The target was a thiamine pyrophosphate enzyme N-terminal TPP-binding domain-containing protein from an archaeon.

Target sequence: MNKLDLTDYDIIVGVPCSKFKNILDYSNCIIVTREDEGVALAVGAYLSGKKPLVFVQSSGFMNTLDILTSLCKPYGIKIPLLISLRTKPEHHEFCGMITEDLLKLLRLVEGKDYFLVRE

Starting minibinder sequence: GKDKKSLIYVTAIKYMFRFARYLYSKLNDDDDDDDDDDDDDYDFAAAMEKLEEKFQNIDWDDEEALEKLMDEVKKFLQKLLDAIKKQ

Predicted complex (target, then binder):
Amino acid sequence: MNKLDLTDYDIIVGVPCSKFKNILDYSNCIIVTREDEGVALAVGAYLSGKKPLVFVQSSGFMNTLDILTSLCKPYGIKIPLLISLRTKPEHHEFCGMITEDLLKLLRLVEGKDYFLVRE
Amino acid sequence: GKDKKSLIYVTAIKYMFRFARYLYSKLNDDDDDDDDDDDDDYDFAAAMEKLEEKFQNIDWDDEEALEKLMDEVKKFLQKLLDAIKKQ
């Protein structure tokens, strides 16, 4: 499993979350208001030959499922994701589990296709 | 698949234009861009409109034409990215 190295990415785009404060420098990121728009911008960057990274929290990851399943997966477009998970309290653990189950169903590989920020 | 290529190209071109519109808005945020680069002025707005008009008028079943247009938009996007980098 590969460790996240931000210097690998030409374009870093997403929706801020407090869990990213010690990982990302937002002044060097594209900030969007909707997570699916972040993936859409990243797709455009990818198609133009750039390496994008998209950051979202687990609830925002749900917002990206349409574009991931209808565009990215069918057309072989690989957009790396940085996803923050909540694990507390108990209902947040279920949300985190749904996220990981969905990543498995999408056959995405941790350290390659996505990176998780756990509590 | 047989008709998947035209759908792929149409979809890709749409997302590439979305990114192009975003990049153009970033280039246009600079208010001091009045006549600094008059040596080789490239009119990004006009070029983007021409490409968008081409896309609107193209036969979406014509894979060869769509592939060519996608290449044109990709080159345009690279120009936009290069221009933003110089800011």

All structures and binding outcomes here were predicted by a model, not measured.

The first mutant carried L81→M in the binder's third helix. Relative to the parent (the best design so far, here the starting one), it was predicted to be an equivalent binder. Leucine and methionine both lay against target K50, whose long aliphatic stem can accommodate either. The swap was not kept.

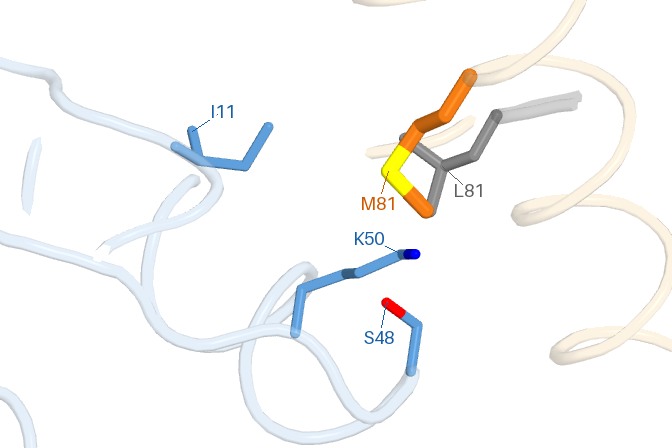
L81→M near target I11, S48 and K50, with the old side chain in gray, the new one in orange and target residues in blue. Throughout, dashed lines are the polar contacts of just the one model drawn; the discussion ignores those that don't recur across predictions.

With I8→R in the first helix, the binder appeared in the model to bind more tightly. Isoleucine had only rested against target Y75. Arginine maintained that contact and added a hydrogen bond to the Y75 backbone, which probably explained the gain. This mutant became the parent.

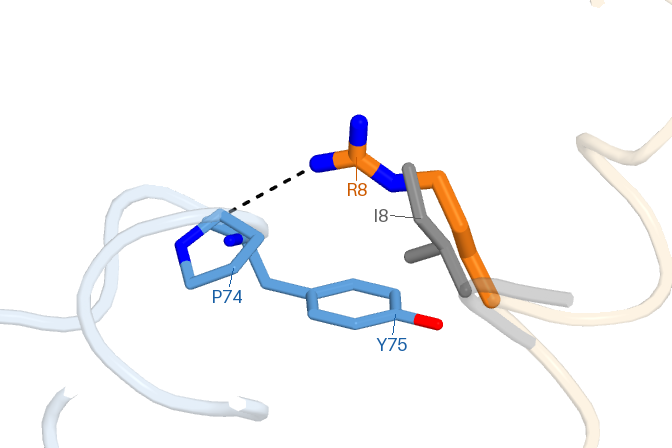
I8→R beside target P74 and Y75.

When Y15→R and R18→Q were modeled together, the complex was severely destabilized, and the binder could not be placed reliably. In the parent, Y15 had covered a hydrophobic patch of target A40, V43, I67 and L71, while R18 had touched A40 and formed a salt bridge with target E37. Putting a charge on that patch and losing the ion pair could each have been costly. Both swaps were discarded.

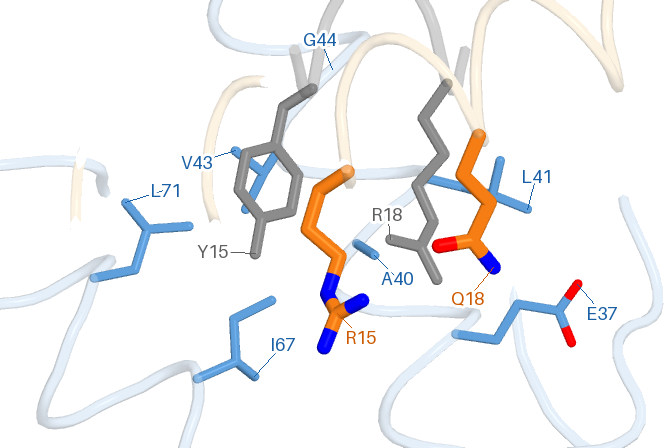
Y15→R and R18→Q with target E37, A40, V43, I67 and L71.

Taken alone, M16→L gave a mutant expected to bind more tightly than the parent. Methionine had met target L47, whereas leucine reached both L47 and S48, perhaps because its forked end fitted the helix surface better. Elsewhere, binder T11 gained a hydrogen bond to target Y75, and binder K74 eased away from S48. L16 was carried forward.

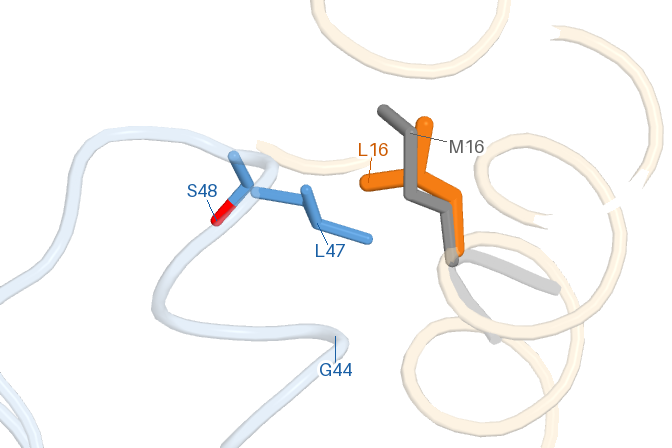
M16→L facing target G44, L47 and S48.

Grafting A12→I, Y15→R and Y22→V onto the parent greatly loosened its predicted grip, leaving no dependable binding mode. A12 had only grazed target L47, but Y15 had occupied the hydrophobic patch and Y22 had leaned on target I30 and L41. Removing both rings probably stripped away much of the nonpolar interface, though no single swap could be blamed. The parent was retained.

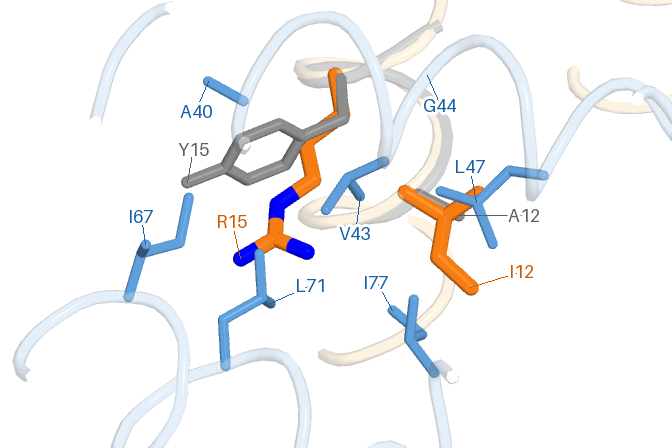
Y15→R and A12→I, laid onto the parent's pose, near target A40, V43, L47, I67 and L71.

Engineered into the parent, L16→G sharply weakened modeled binding, and no convincing complex emerged. Glycine has no side chain to replace leucine's contacts with target L47 and S48, and its flexibility also tends to destabilize a helix. Either effect could have accounted for the loss, and L16 stayed.

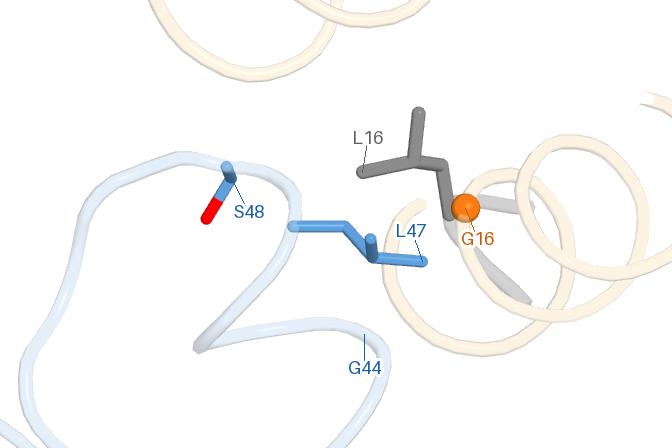
L16→G opposite target G44, L47 and S48.

R8→L, A12→N and F19→S together made a far poorer predicted binder than the parent, with an uncertain placement. Leucine could not supply R8's hydrogen bond to target Y75, and asparagine put a polar group beside target L47. Serine replaced a ring that had covered target I11, G44 and A45. Small residues such as glycine and alanine leave a hollow on a helix that a large partner can fill, so losing F19 plausibly contributed. None of the swaps was kept.

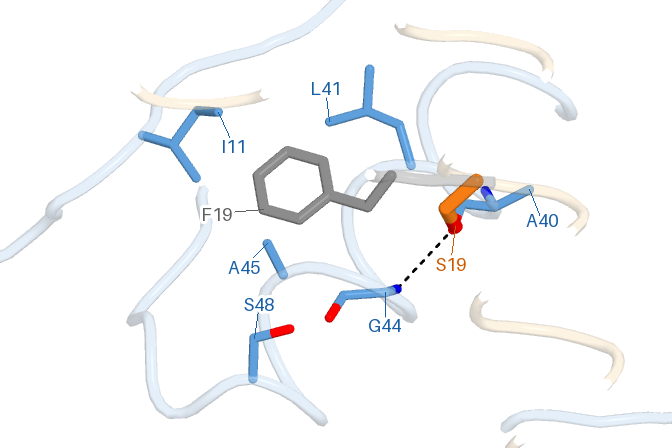
F19→S with target I11, G44, A45 and their neighbors.

With Y22→A, the binder appeared in the prediction to bind much less tightly and had no well-defined position on the target. Alanine was presumably too short to span target I30 and L41 as tyrosine had. Since alanine suits a helix well, this single swap pointed to the missing side chain as the cause. Y22 was retained.

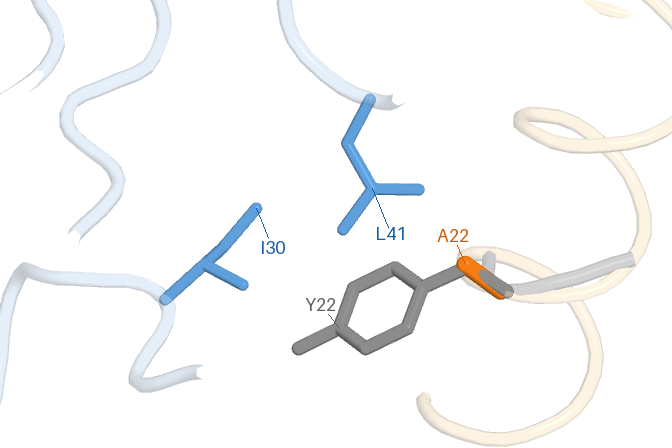
Y22→A, laid onto the parent's pose, beside target I30 and L41.

When L16→I and K74→R were modeled, the complex was strongly destabilized. Arginine, unlike the loosely engaged lysine, touched target S48 and hydrogen-bonded to the backbone of target L47. However, I16 held only L47 and lost S48, and binder T11 lost its hydrogen bond and packing with target Y75. Isoleucine branches closer to the backbone than leucine and may have shifted the helix, although the swaps were not tested separately. A new hydrogen bond did not guarantee a better design, and the pair was dropped.

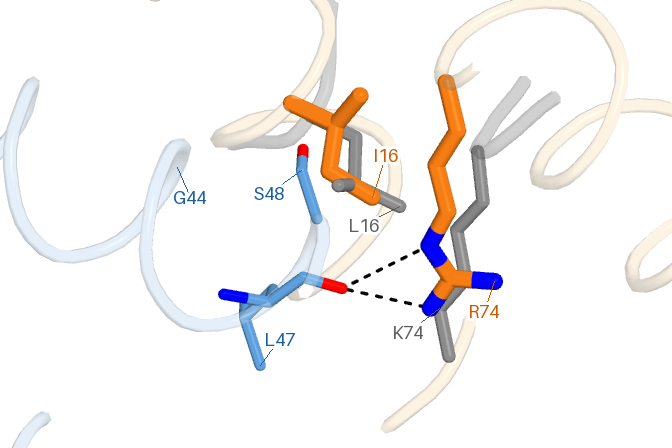
L16→I and K74→R around target G44, L47 and S48.

On its own, L77→K in the third helix gave a mutant expected to bind far less tightly than the parent, with no trustworthy docking arrangement. L77 had only brushed target S48, so its contacts did not explain so large a loss. A charge here may have disturbed packing between the binder's own helices. The swap was rejected.

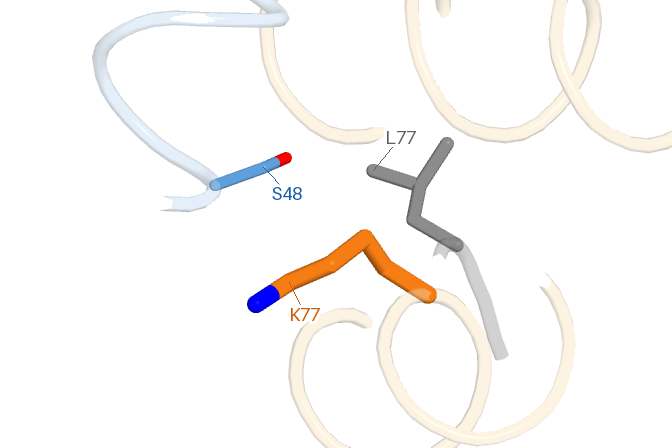
L77→K next to target S48.

Grafting F19→H, K74→Y and Q78→H onto the parent markedly loosened its modeled grip. The binder also settled in a different orientation. H19 lay by target D36 and E37, while Y74 met target L41 and took over G44 and A45, which F19 had covered. H78 touched target I30, and Q78's hydrogen bond to target K50 was gone. The new contacts evidently did not make up for the old arrangement, and the parent stood.

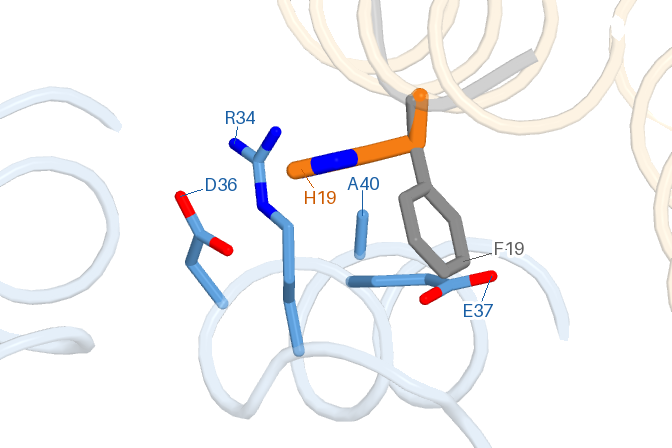
F19→H, with the parent laid onto the new pose, near target R34, D36, E37 and A40.

Engineered into the parent, L77→I and L81→M tightened predicted binding. I77 sat more firmly against target S48 than leucine had, and M81 preserved the contact with target K50. Because L81→M had been neutral in the starting design, I77 was the likelier contributor, but the two could have acted together. Both entered the new parent.

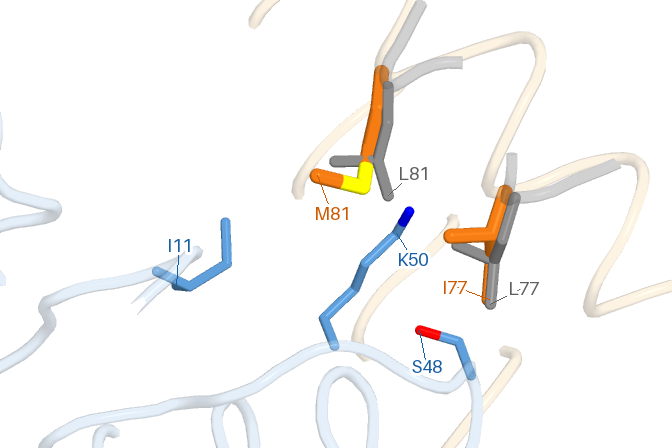
L81→M and L77→I with target I11, S48 and K50.

Relative to that parent, Y9→L, T11→I and Q78→D made a better predicted binder. Position 9 had no lasting target contact before or after. Binder I11 gave up threonine's hydrogen bond to target Y75 but kept a nonpolar contact with it. D78 turned a hydrogen bond with target K50 into a salt bridge. Charge pairing and hydrophobic contact were both plausible sources of the gain, and all three swaps went forward together.

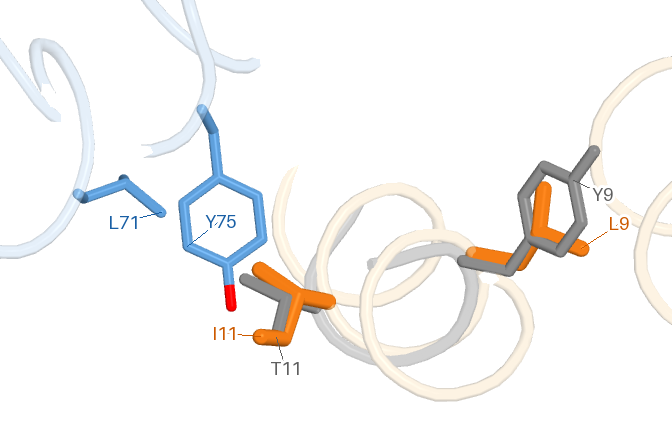
T11→I and Y9→L near target L71 and Y75.

With D32→A, the binder appeared in the model to bind about as tightly as before. Neither side chain engaged the target steadily from this loop position, so removing the charge probably mattered little. The parent was unchanged.

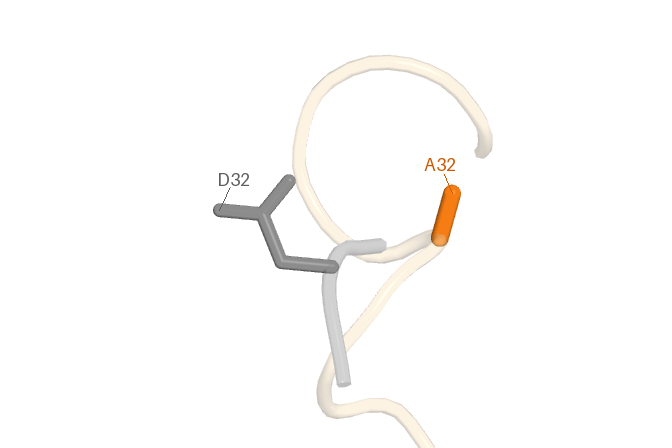
D32→A, with the parent laid onto the new pose and no target residue close enough to draw.

When Y22→D and K74→H were modeled, the complex was heavily destabilized. H74 nestled against target S48 and hydrogen-bonded to its backbone. D22 still touched target L41 but lost target I30, which binder K26 now contacted. A short, charged side chain is a poor cover for these hydrophobic residues, and the result echoed Y22→A, though a cost from H74 could not be excluded. Neither swap was kept.

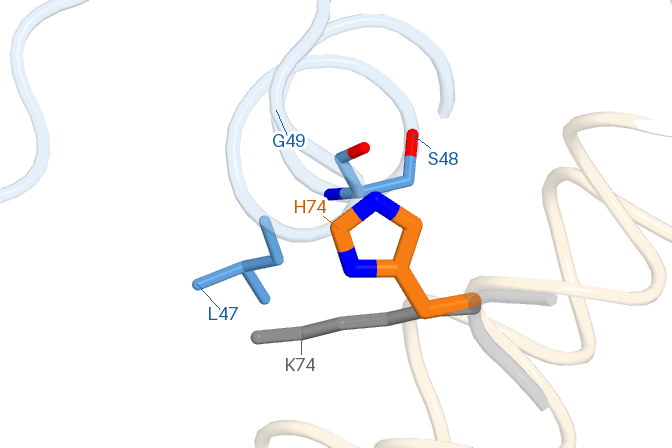
K74→H beside target L47, S48 and G49.

Taken together, R8→L, A12→V and K74→V gave a mutant expected to bind less tightly than the parent. V12 and V74 made firmer contact with target L47 and S48, respectively. L8 still touched target Y75, as R8 had in this parent without its earlier hydrogen bond, but binder I11 lost hold of Y75. The extra bulk at position 12 may have nudged the helix away. The swaps were set aside.

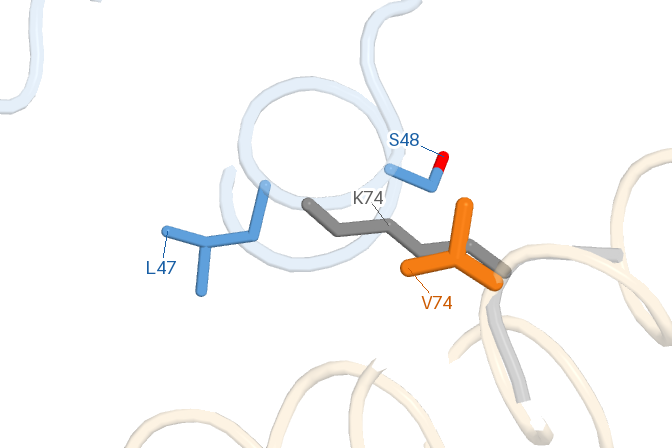
K74→V facing target L47 and S48.

Grafting the binder swaps K50→R and K74→I onto the parent left its predicted grip about the same. Binder position 50, in the second helix, stayed clear of the interface. I74 settled against target S48, where lysine had made only glancing contact, but this brought no evident benefit. The parent remained.

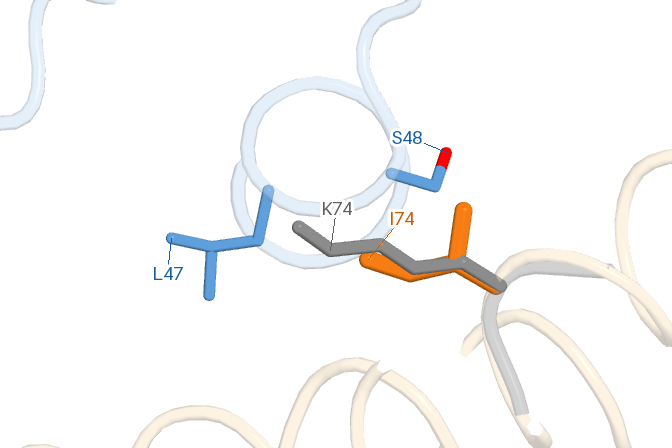
K74→I with target L47 and S48.

Engineered into the parent by itself, K74→I likewise preserved modeled binding. Isoleucine again met target S48. This suggested that the previous result had not concealed two opposing effects, and that closer contact at position 74 added little. K74 stayed.

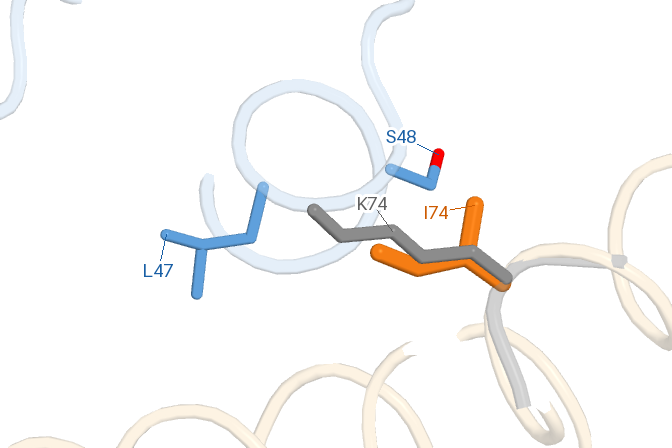
The single swap K74→I near target L47 and S48.

Relative to the parent, R8→Q, Y15→Q and F19→A made a far poorer predicted binder, whose position could not be resolved. R8 had rested on target Y75, Y15 on target A40, V43 and L71, and F19 on target I11, G44 and A45. Polar glutamine and small alanine were unlikely to replace the nonpolar surface of the two rings. This mutant was discarded.

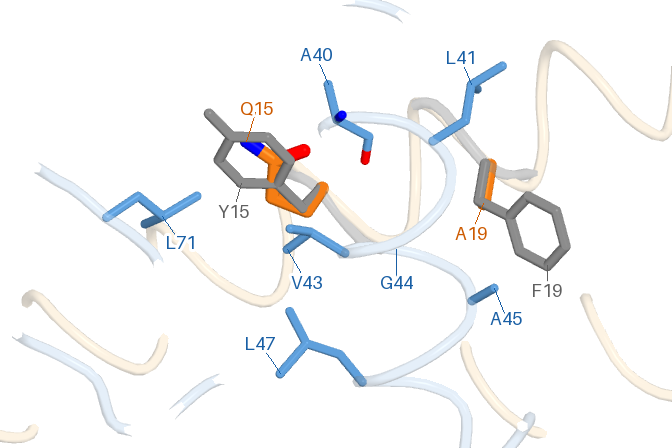
Y15→Q and F19→A, laid onto the parent's pose, over target A40, V43, G44, A45 and L71.

The best design therefore combined I8→R, Y9→L, T11→I, M16→L, L77→I, Q78→D and L81→M. It was predicted to bind far better than the starting design, with a confidently modeled interface.

Final sequence: GKDKKSLRLVIAIKYLFRFARYLYSKLNDDDDDDDDDDDDDYDFAAAMEKLEEKFQNIDWDDEEALEKLMDEVKKFIDKLMDAIKKQ

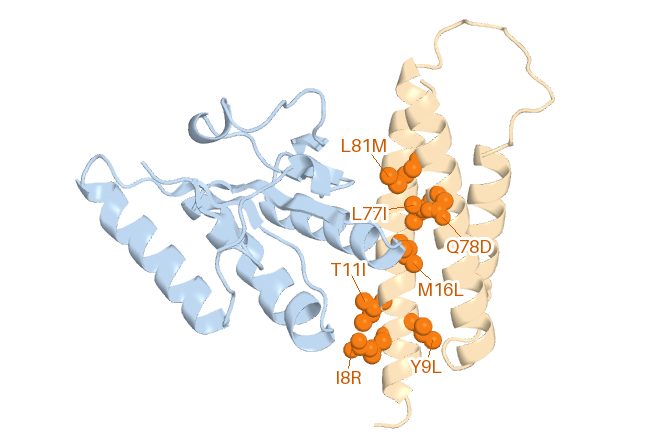
The whole final complex, with the target in pale blue, the binder in pale orange and side chains that differ from the start as orange spheres.

Overall, the predictions favored a row of large aromatic side chains on the binder's first helix: Y15 over target A40, V43 and L71, F19 over target I11, G44 and A45, and Y22 over target I30 and L41. Every mutant that made one of these smaller or more polar fared far worse, although only Y22 was changed alone. Leucine was the preferred residue at position 16, against target L47 and S48. Binder R8 and I11 covered target Y75, and R18 touched target A40. The arginines' earlier hydrogen bond and salt bridge were absent from the final model.

On the third helix, the predictions favored nonpolar I77 against target S48, acidic D78 paired with target K50, and M81 against target I11 and K50, each adopted alongside other swaps. They argued against glycine at 16 and lysine at 77, and gave no support to enlarging A12 or seeking extra contacts through position 74. Above all, they favored keeping the target's hydrophobic surface covered, since new hydrogen bonds did not rescue mutants that lost that packing.